Scientist: The target is a bacterial uridine kinase, an enzyme that phosphorylates uridine, and the binder is a 69-residue minibinder.

The target sequence is: MTTRWAPAKKDTLRELATEILHNYGRGRVVVAVDGDGSSGRAAFADDLAEAVRETGHAAFRASTASFSKRADGSGPESDPELDESLFRRVLIEPFRLGGSTGWVERAYDAAADRPVESAWVTGPADALLLVDGAQLSRPGLSGLWHYRVWVTDDDARVDARAKASAVVDNSDPEHPRRRFDDAC

The starting binder is: GEEGSIRYAALFYEAQVLIFEGLVTEAIEAAEEFLDAVPEDSEEFAVERRLAKQMLEALREEQAEQERQ

Folding the sequences together gives this model.
Amino acid sequence: MTTRWAPAKKDTLRELATEILHNYGRGRVVVAVDGDGSSGRAAFADDLAEAVRETGHAAFRASTASFSKRADGSGPESDPELDESLFRRVLIEPFRLGGSTGWVERAYDAAADRPVESAWVTGPADALLLVDGAQLSRPGLSGLWHYRVWVTDDDARVDARAKASAVVDNSDPEHPRRRFDDAC
Amino acid sequence: GEEGSIRYAALFYEAQVLIFEGLVTEAIEAAEEFLDAVPEDSEEFAVERRLAKQMLEALREEQAEQERQ
Repeated sequence: MTTRWAPAKKDTLRELATEILHNYGRGRVVVAVDGDGSSGRAAFADDLAEAVRETGHAAFRASTASFSKRADGSGPESDPELDESLFRRVLIEPFRLGGSTGWVERAYDAAADRPVESAWVTGPADALLLVDGAQLSRPGLSGLWHYRVWVTDDDARVDARAKASAVVDNSDPEHPRRRFDDAC
Repeated sequence: GEEGSIRYAALFYEAQVLIFEGLVTEAIEAAEEFLDAVPEDSEEFAVERRLAKQMLEALREEQAEQERQ
């Protein structure tokens, strides 16, 4: 038995991957996976990347948490602070430039509060990069994404600020549901 | 300072552009300039310093291969 996919999850991911590739299957494309803090953004991004790969298209993953700054001591219980400059210099810029340039998928281990050994990654000219994180629409980051997915854990409440290309209710991670905005 | 960081980032980006354009000798020179300019103990550019060393290794091998043509 190679797989036990729930039909709704598989179908949702496959449809979303197909939509992204239909609109952005050429060139280097960066997809944001944003959403509520408890929504399972990273796992959803992993699953979406796998759905893209199942079509035969190259997909790569990164998390903004893996490009965090050194902790400054007491920090709130909050997410690690993103080193936006580093994130652009070693991931986004080289990925989007293309060709034989390389990028890194992780630069920092926030839990251990230390740098990680960077691995040089390369890929085909039409690769997708899926990046999960928090508040990816903020001014410092809003221009980086070609496609944005908002993942929420509250089916009854969709964040109005989620003017994303796709909104997914992931309150049950085994049965994510694509939400459509009828009031366009 | 901040002006130094901007210069270092620009040097690193220049090396990447030169690689993208296939200008191997120029890319080697840009990566070497980056490594000469950025202190070995820089925390801010530690990742780029490691990448630049990897770039140089690959570029030098490519340059040697081209010279055998």

What does the site look like?

Colleague: It combines a helical stretch of the target, including L86, R89, V90, P94 and L97, with neighboring loops. The binder faces it with helix 1, helix 3 and the loop leading into helix 3. All the structures and binding effects we discuss are computed predictions, not measurements.

Scientist: Each step mutates the parent sequence, meaning the best binder so far. Does A9Y/Q16L undermine what the starting sequence already does well?

Colleague: Yes, predicted binding falls sharply. In the parent's helix 1, A9 only grazes target R89, while Q16 rests against target P94. The variant has no reliably modelled pose, so neither mutation can be singled out. The parent stays.

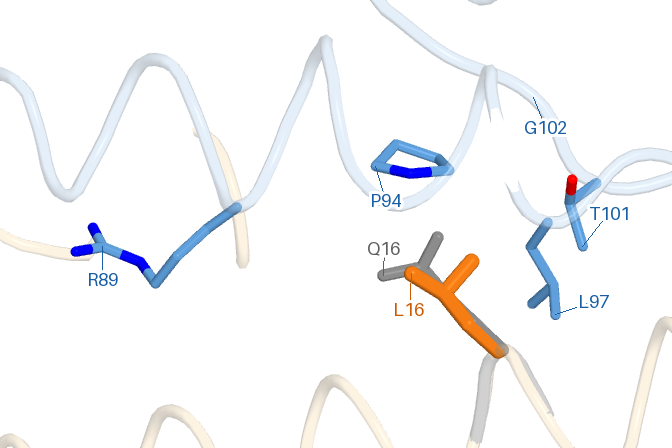
Q16L laid onto the parent's pose, with the old side chain gray, the new one orange, and target residues including P94 and T101 blue. Throughout, dashed lines are the polar contacts of just the one model drawn; the text follows the consensus of the predictions, so the two can differ.

Scientist: Weaker or stronger: the binder with Q16H?

Colleague: Neither; predicted binding is about the same. Histidine keeps the contact with target P94 and reaches target W120, while binder F12 picks up target V90. The added packing brings no clear benefit, so Q16 remains.

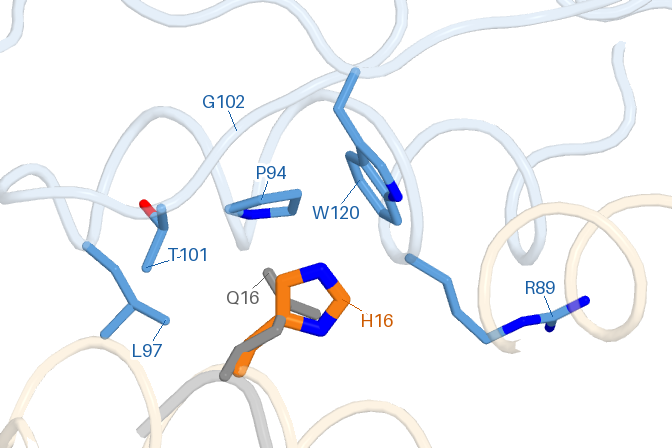
Q16H beside target P94, G102 and W120.

Scientist: Does F45A weaken or strengthen binding?

Colleague: It weakens it greatly in the prediction. F45, in the binder's loop, lies against target R89, and with alanine there the binder cannot be placed with confidence. An aromatic ring can stack against arginine, so losing it plausibly removes an anchor. F45 stays.

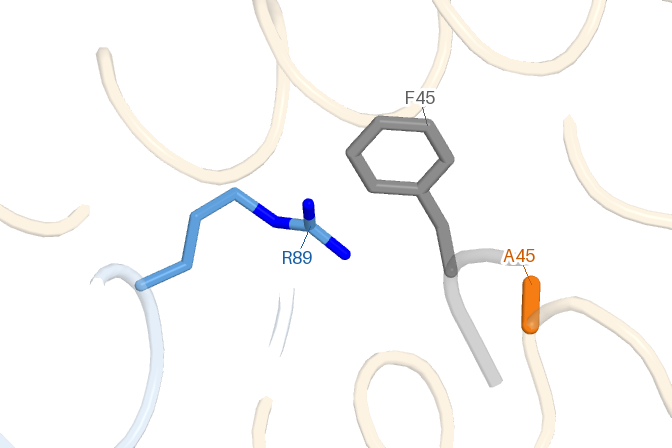
F45A next to target R89.

Scientist: Does Q16N make this a weaker binder?

Colleague: Not weaker; it is predicted to be far stronger. Where glutamine touches target P94, asparagine sits against target T101 and W120 and hydrogen bonds to the backbone of G102. Binder F20 also moves from target G98 and G99 to G102 and W120. Being one methylene shorter seems to put the amide at a suitable distance from the target's loop. This becomes the parent sequence.

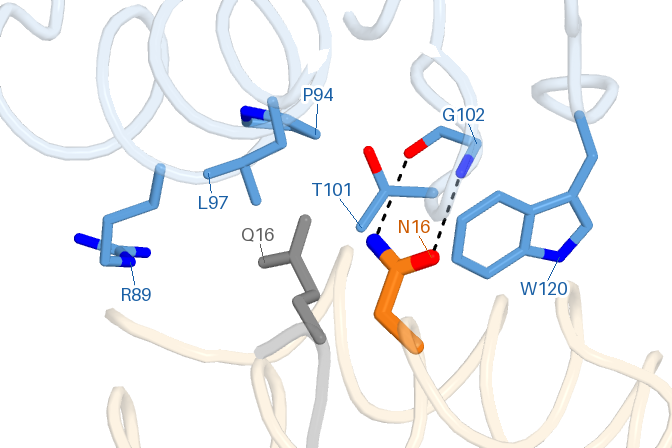
Q16N among target P94, T101, G102 and W120.

Scientist: In which direction does N16Y push binding?

Colleague: Steeply downward, by the prediction. The small amide that bonds to target G102 is gone, and no dependable pose emerges. A bulky ring may fit poorly so close to the target's backbone. N16 is kept.

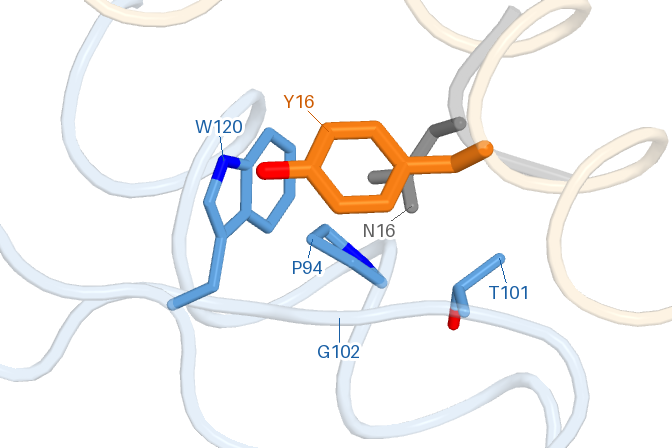
N16Y laid onto the parent's pose, near target T101, G102 and W120.

Scientist: After V47M, does the binder attach better than before?

Colleague: No, it is expected to attach less well. In helix 3, valine contacts target L86, whereas the longer methionine reaches target A107. Across the interface, binder N16 loses its hydrogen bond to target G102 and its contact with W120, as helix 1 gains contacts with target E93 and L97. The extra length may disturb the seating of the other helix. V47 stays.

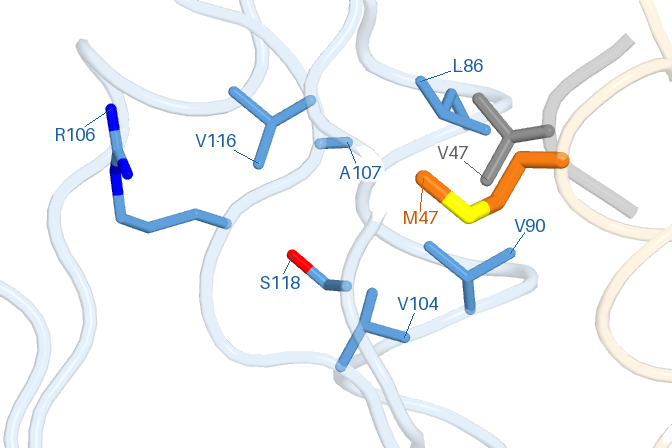
V47M with target L86, V90 and A107.

Scientist: Does F20T undermine what the parent sequence does well?

Colleague: Yes, modelled binding is weaker. Binder F20, in helix 1, spreads across target S100, T101, G102, W120 and T122, while threonine meets only L97 and T101. Binder N16 again loses target G102 and W120. A small polar side chain probably cannot cover this broad patch as the ring does, and the mutation is dropped.

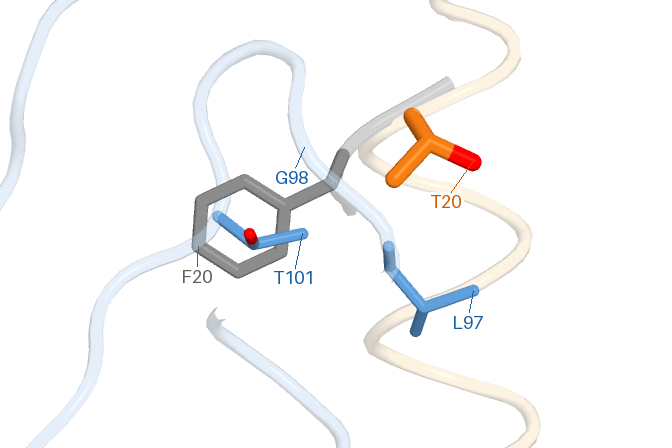
F20T near target L97, G98 and T101, with the old binder laid onto the new pose.

Scientist: Weaker or stronger with F45D/L51W?

Colleague: Much weaker, as computed. The parent's F45 lies on target R89, and its L51, in helix 3, nestles against target V104 and W120. The variant has no trustworthy pose to explain the loss. Aspartate could in principle pair with arginine, but the missing ring, the bulky tryptophan or both may outweigh that. Neither is kept.

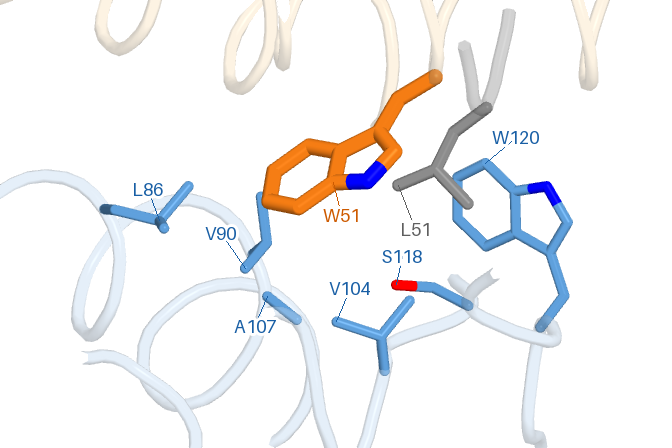
L51W laid onto the parent's pose, near target V90, V104 and W120.

Scientist: Does N16W weaken or strengthen binding?

Colleague: It weakens predicted binding severely. Tryptophan retains the hydrogen bond to the target's G102 backbone and touches P94, G102, W103 and W120. However, binder F12 and L51 both lose target W120, which suggests that the large ring makes its contacts at its neighbors' expense. The parent is unchanged.

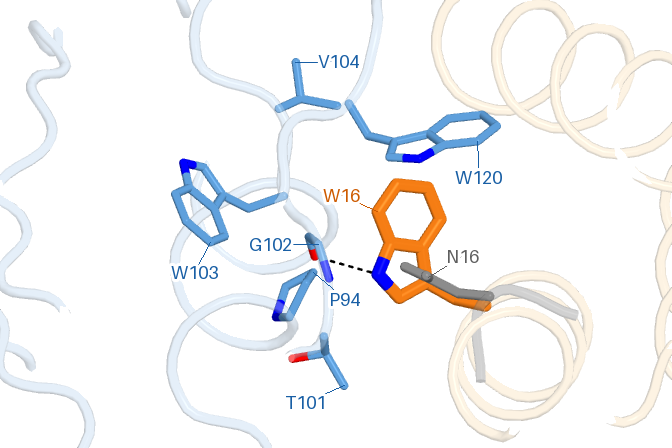
N16W among target P94, G102, W103 and W120.

Scientist: Is the F12L/L51F variant a weaker binder?

Colleague: Yes, far weaker in the model, and the pose shifts. Binder position 12, in helix 1, trades target W120 for R89. Binder F51 keeps target W120 but exchanges V104 for V90, P94, G102 and W103, and binder N16 loses its hydrogen bond. The larger ring may intrude where N16 normally sits, though this step cannot separate the mutations. Both are dropped.

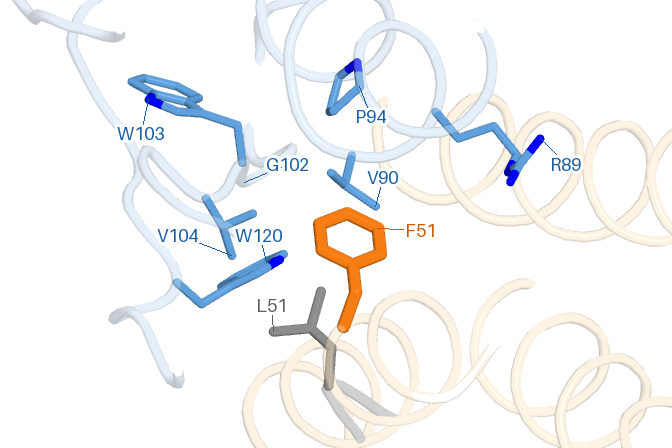
L51F with target V90, P94, W103 and W120.

Scientist: Which way does F20L/L51Y push binding?

Colleague: Far downward in the prediction, again with a shifted pose. Binder L20 touches only target L97, leaving the patch that phenylalanine covers. Binder Y51 stays on target W120 and hydrogen bonds to the G102 backbone, while binder N16 loses both partners. Reduced coverage and competition for that backbone could each contribute. The parent stays.

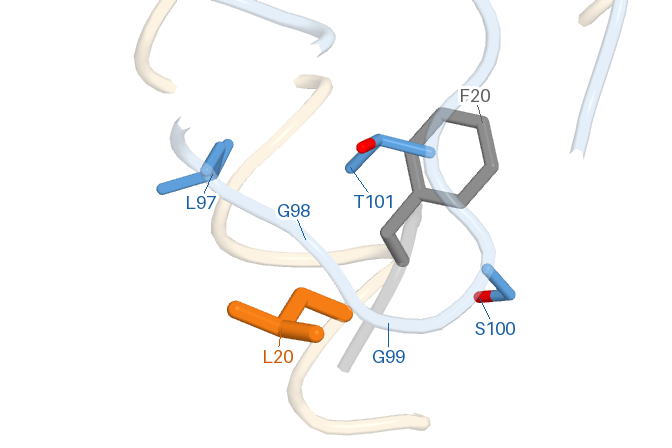
F20L near target L97, S100 and T101, with the old binder laid onto the new pose.

Scientist: Does the binder attach better after N16S/R50G?

Colleague: No, it is predicted to attach far less well, with no convincing pose. In the parent, N16 and R50 hydrogen bond to the target's backbone at G102 and V116, respectively. Serine may be too short to substitute, and glycine both removes a side chain and tends to destabilize helices. Either could be responsible, and neither carries forward.

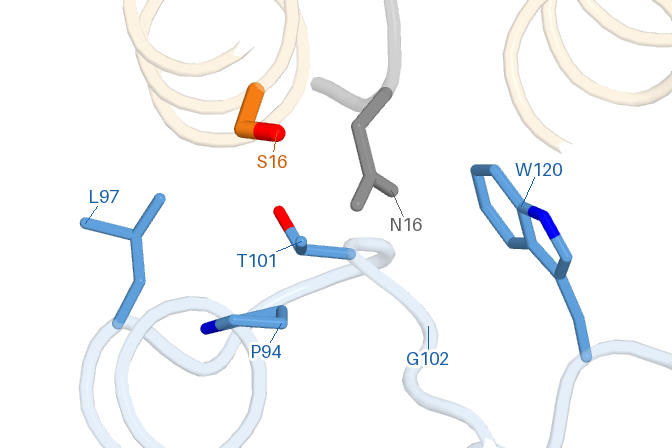
N16S beside target T101, G102 and W120.

Scientist: Does Y13W/M55T undermine the parent's strengths?

Colleague: No, it builds on them, with better predicted binding. In helix 1, tyrosine touches only target L97, whereas tryptophan spans E93, P94, L97 and T101. In helix 3, threonine replaces methionine's packing against target W120 with a hydrogen bond. Binder L51 also trades target V104 for A119. The wider ring, the new bond or both may help, and the pair enters the parent sequence.

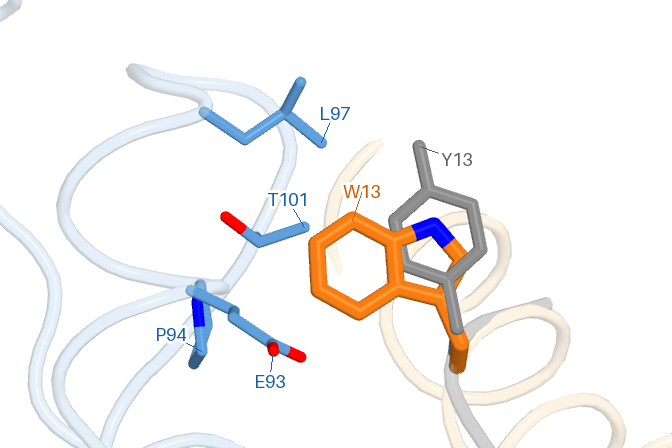
Y13W against target E93, P94, L97 and T101.

Scientist: Weaker or stronger: this parent with L51Y alone?

Colleague: Much weaker, the prediction says. Leucine fits against target A119 and W120. Tyrosine keeps W120 but bonds to the target's G102 backbone, and the binder shifts. Binder N16 loses its own bond there, and binder W13 leaves target P94 and T101. That supports the idea that tyrosine competes with N16. L51 stays.

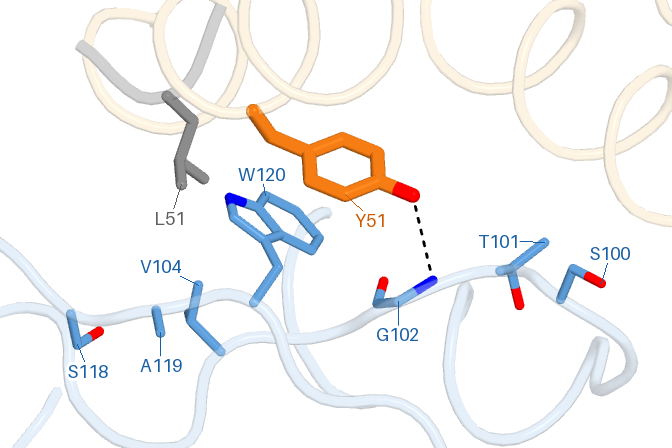
L51Y with target G102, A119 and W120.

Scientist: Does W13Y/L51V weaken or strengthen binding?

Colleague: It greatly weakens computed binding. Binder position 13 retreats to target L97 alone, and valine at 51 holds target W120 but loses A119. Both side chains shrink, so looser packing is a reasonable explanation, although this step alone cannot apportion the loss. Neither is retained.

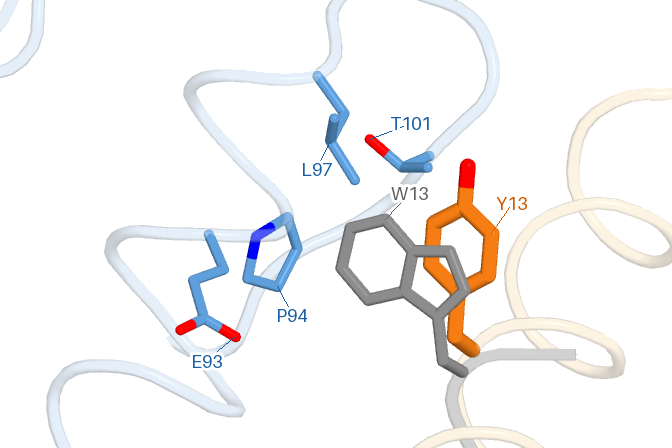
W13Y near target E93, P94, L97 and T101.

Scientist: Does E44Q make it a weaker binder?

Colleague: Yes, it is predicted to be far weaker. This binder loop residue hydrogen bonds to target R89 through its backbone both before and after, so the contacts do not explain the result. Losing a negative charge near that arginine might matter. E44 stays.

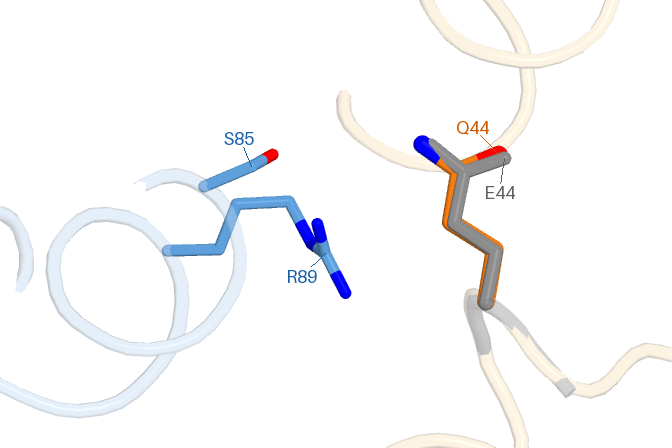
E44Q beside target S85 and R89.

Scientist: In which direction does I6E/W13Y push binding?

Colleague: Nowhere much; predicted binding stays put, and so does the parent. Binder position 6, in helix 1, has no consistent target contact with either side chain, and Y13 again touches only target L97. Unless I6E compensates, tryptophan's extra contacts add little. That points toward L51V as the cause of the W13Y/L51V loss, and perhaps toward M55T in the earlier gain, but neither is tested alone.

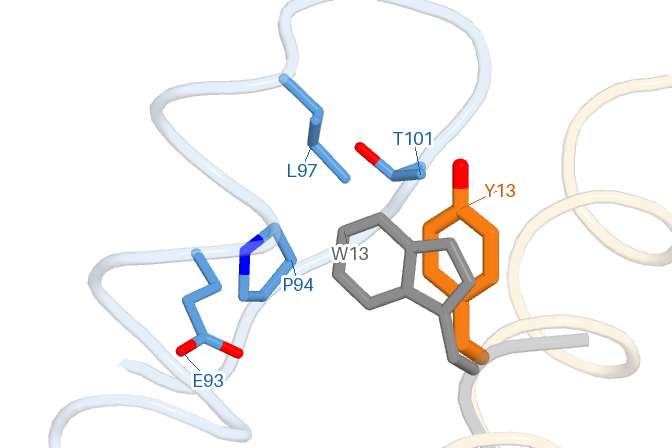
W13Y alongside target E93, P94, L97 and T101.

Scientist: Which sequence ranks best overall?

Colleague: The one carrying Y13W/N16/T55, that is, Y13W/Q16N/M55T relative to the start. It is predicted to bind far better than the starting binder, with a confidently modelled interface.

Its sequence is: GEEGSIRYAALFWEANVLIFEGLVTEAIEAAEEFLDAVPEDSEEFAVERRLAKQTLEALREEQAEQERQ

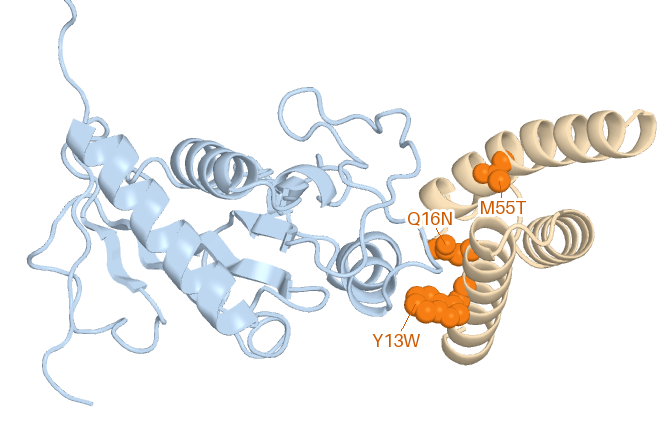
The whole final complex, with the target pale blue, the binder pale orange, and the side chains changed by Y13W/Q16N/M55T as orange spheres.

Scientist: So what does this target want from a binder?

Colleague: The predictions favor a close fit around target G102 and W120. At binder position 16 they prefer asparagine, a short amide that bonds to the target's backbone. Around it they favor a broad phenylalanine ring at 20 and a medium-sized leucine at 51. Binder F12 and T55 also meet target W120, though their individual contributions are unresolved, and binder position 13 appears to accept either tryptophan or tyrosine.

Near target R89, the predictions favor keeping the binder's aromatic F45, acidic E44 and compact V47. Binder E43 and E48 form modelled salt bridges with target R70 and R89, respectively, but no step probes them.

They disfavor tyrosine or tryptophan at binder position 16, tyrosine and probably other aromatics at 51, and small replacements for the rings at 20 and 45. Added contacts are a poor guide on their own, since several variants with weaker predicted binding gain some while losing the hydrogen bond from binder N16 to target G102.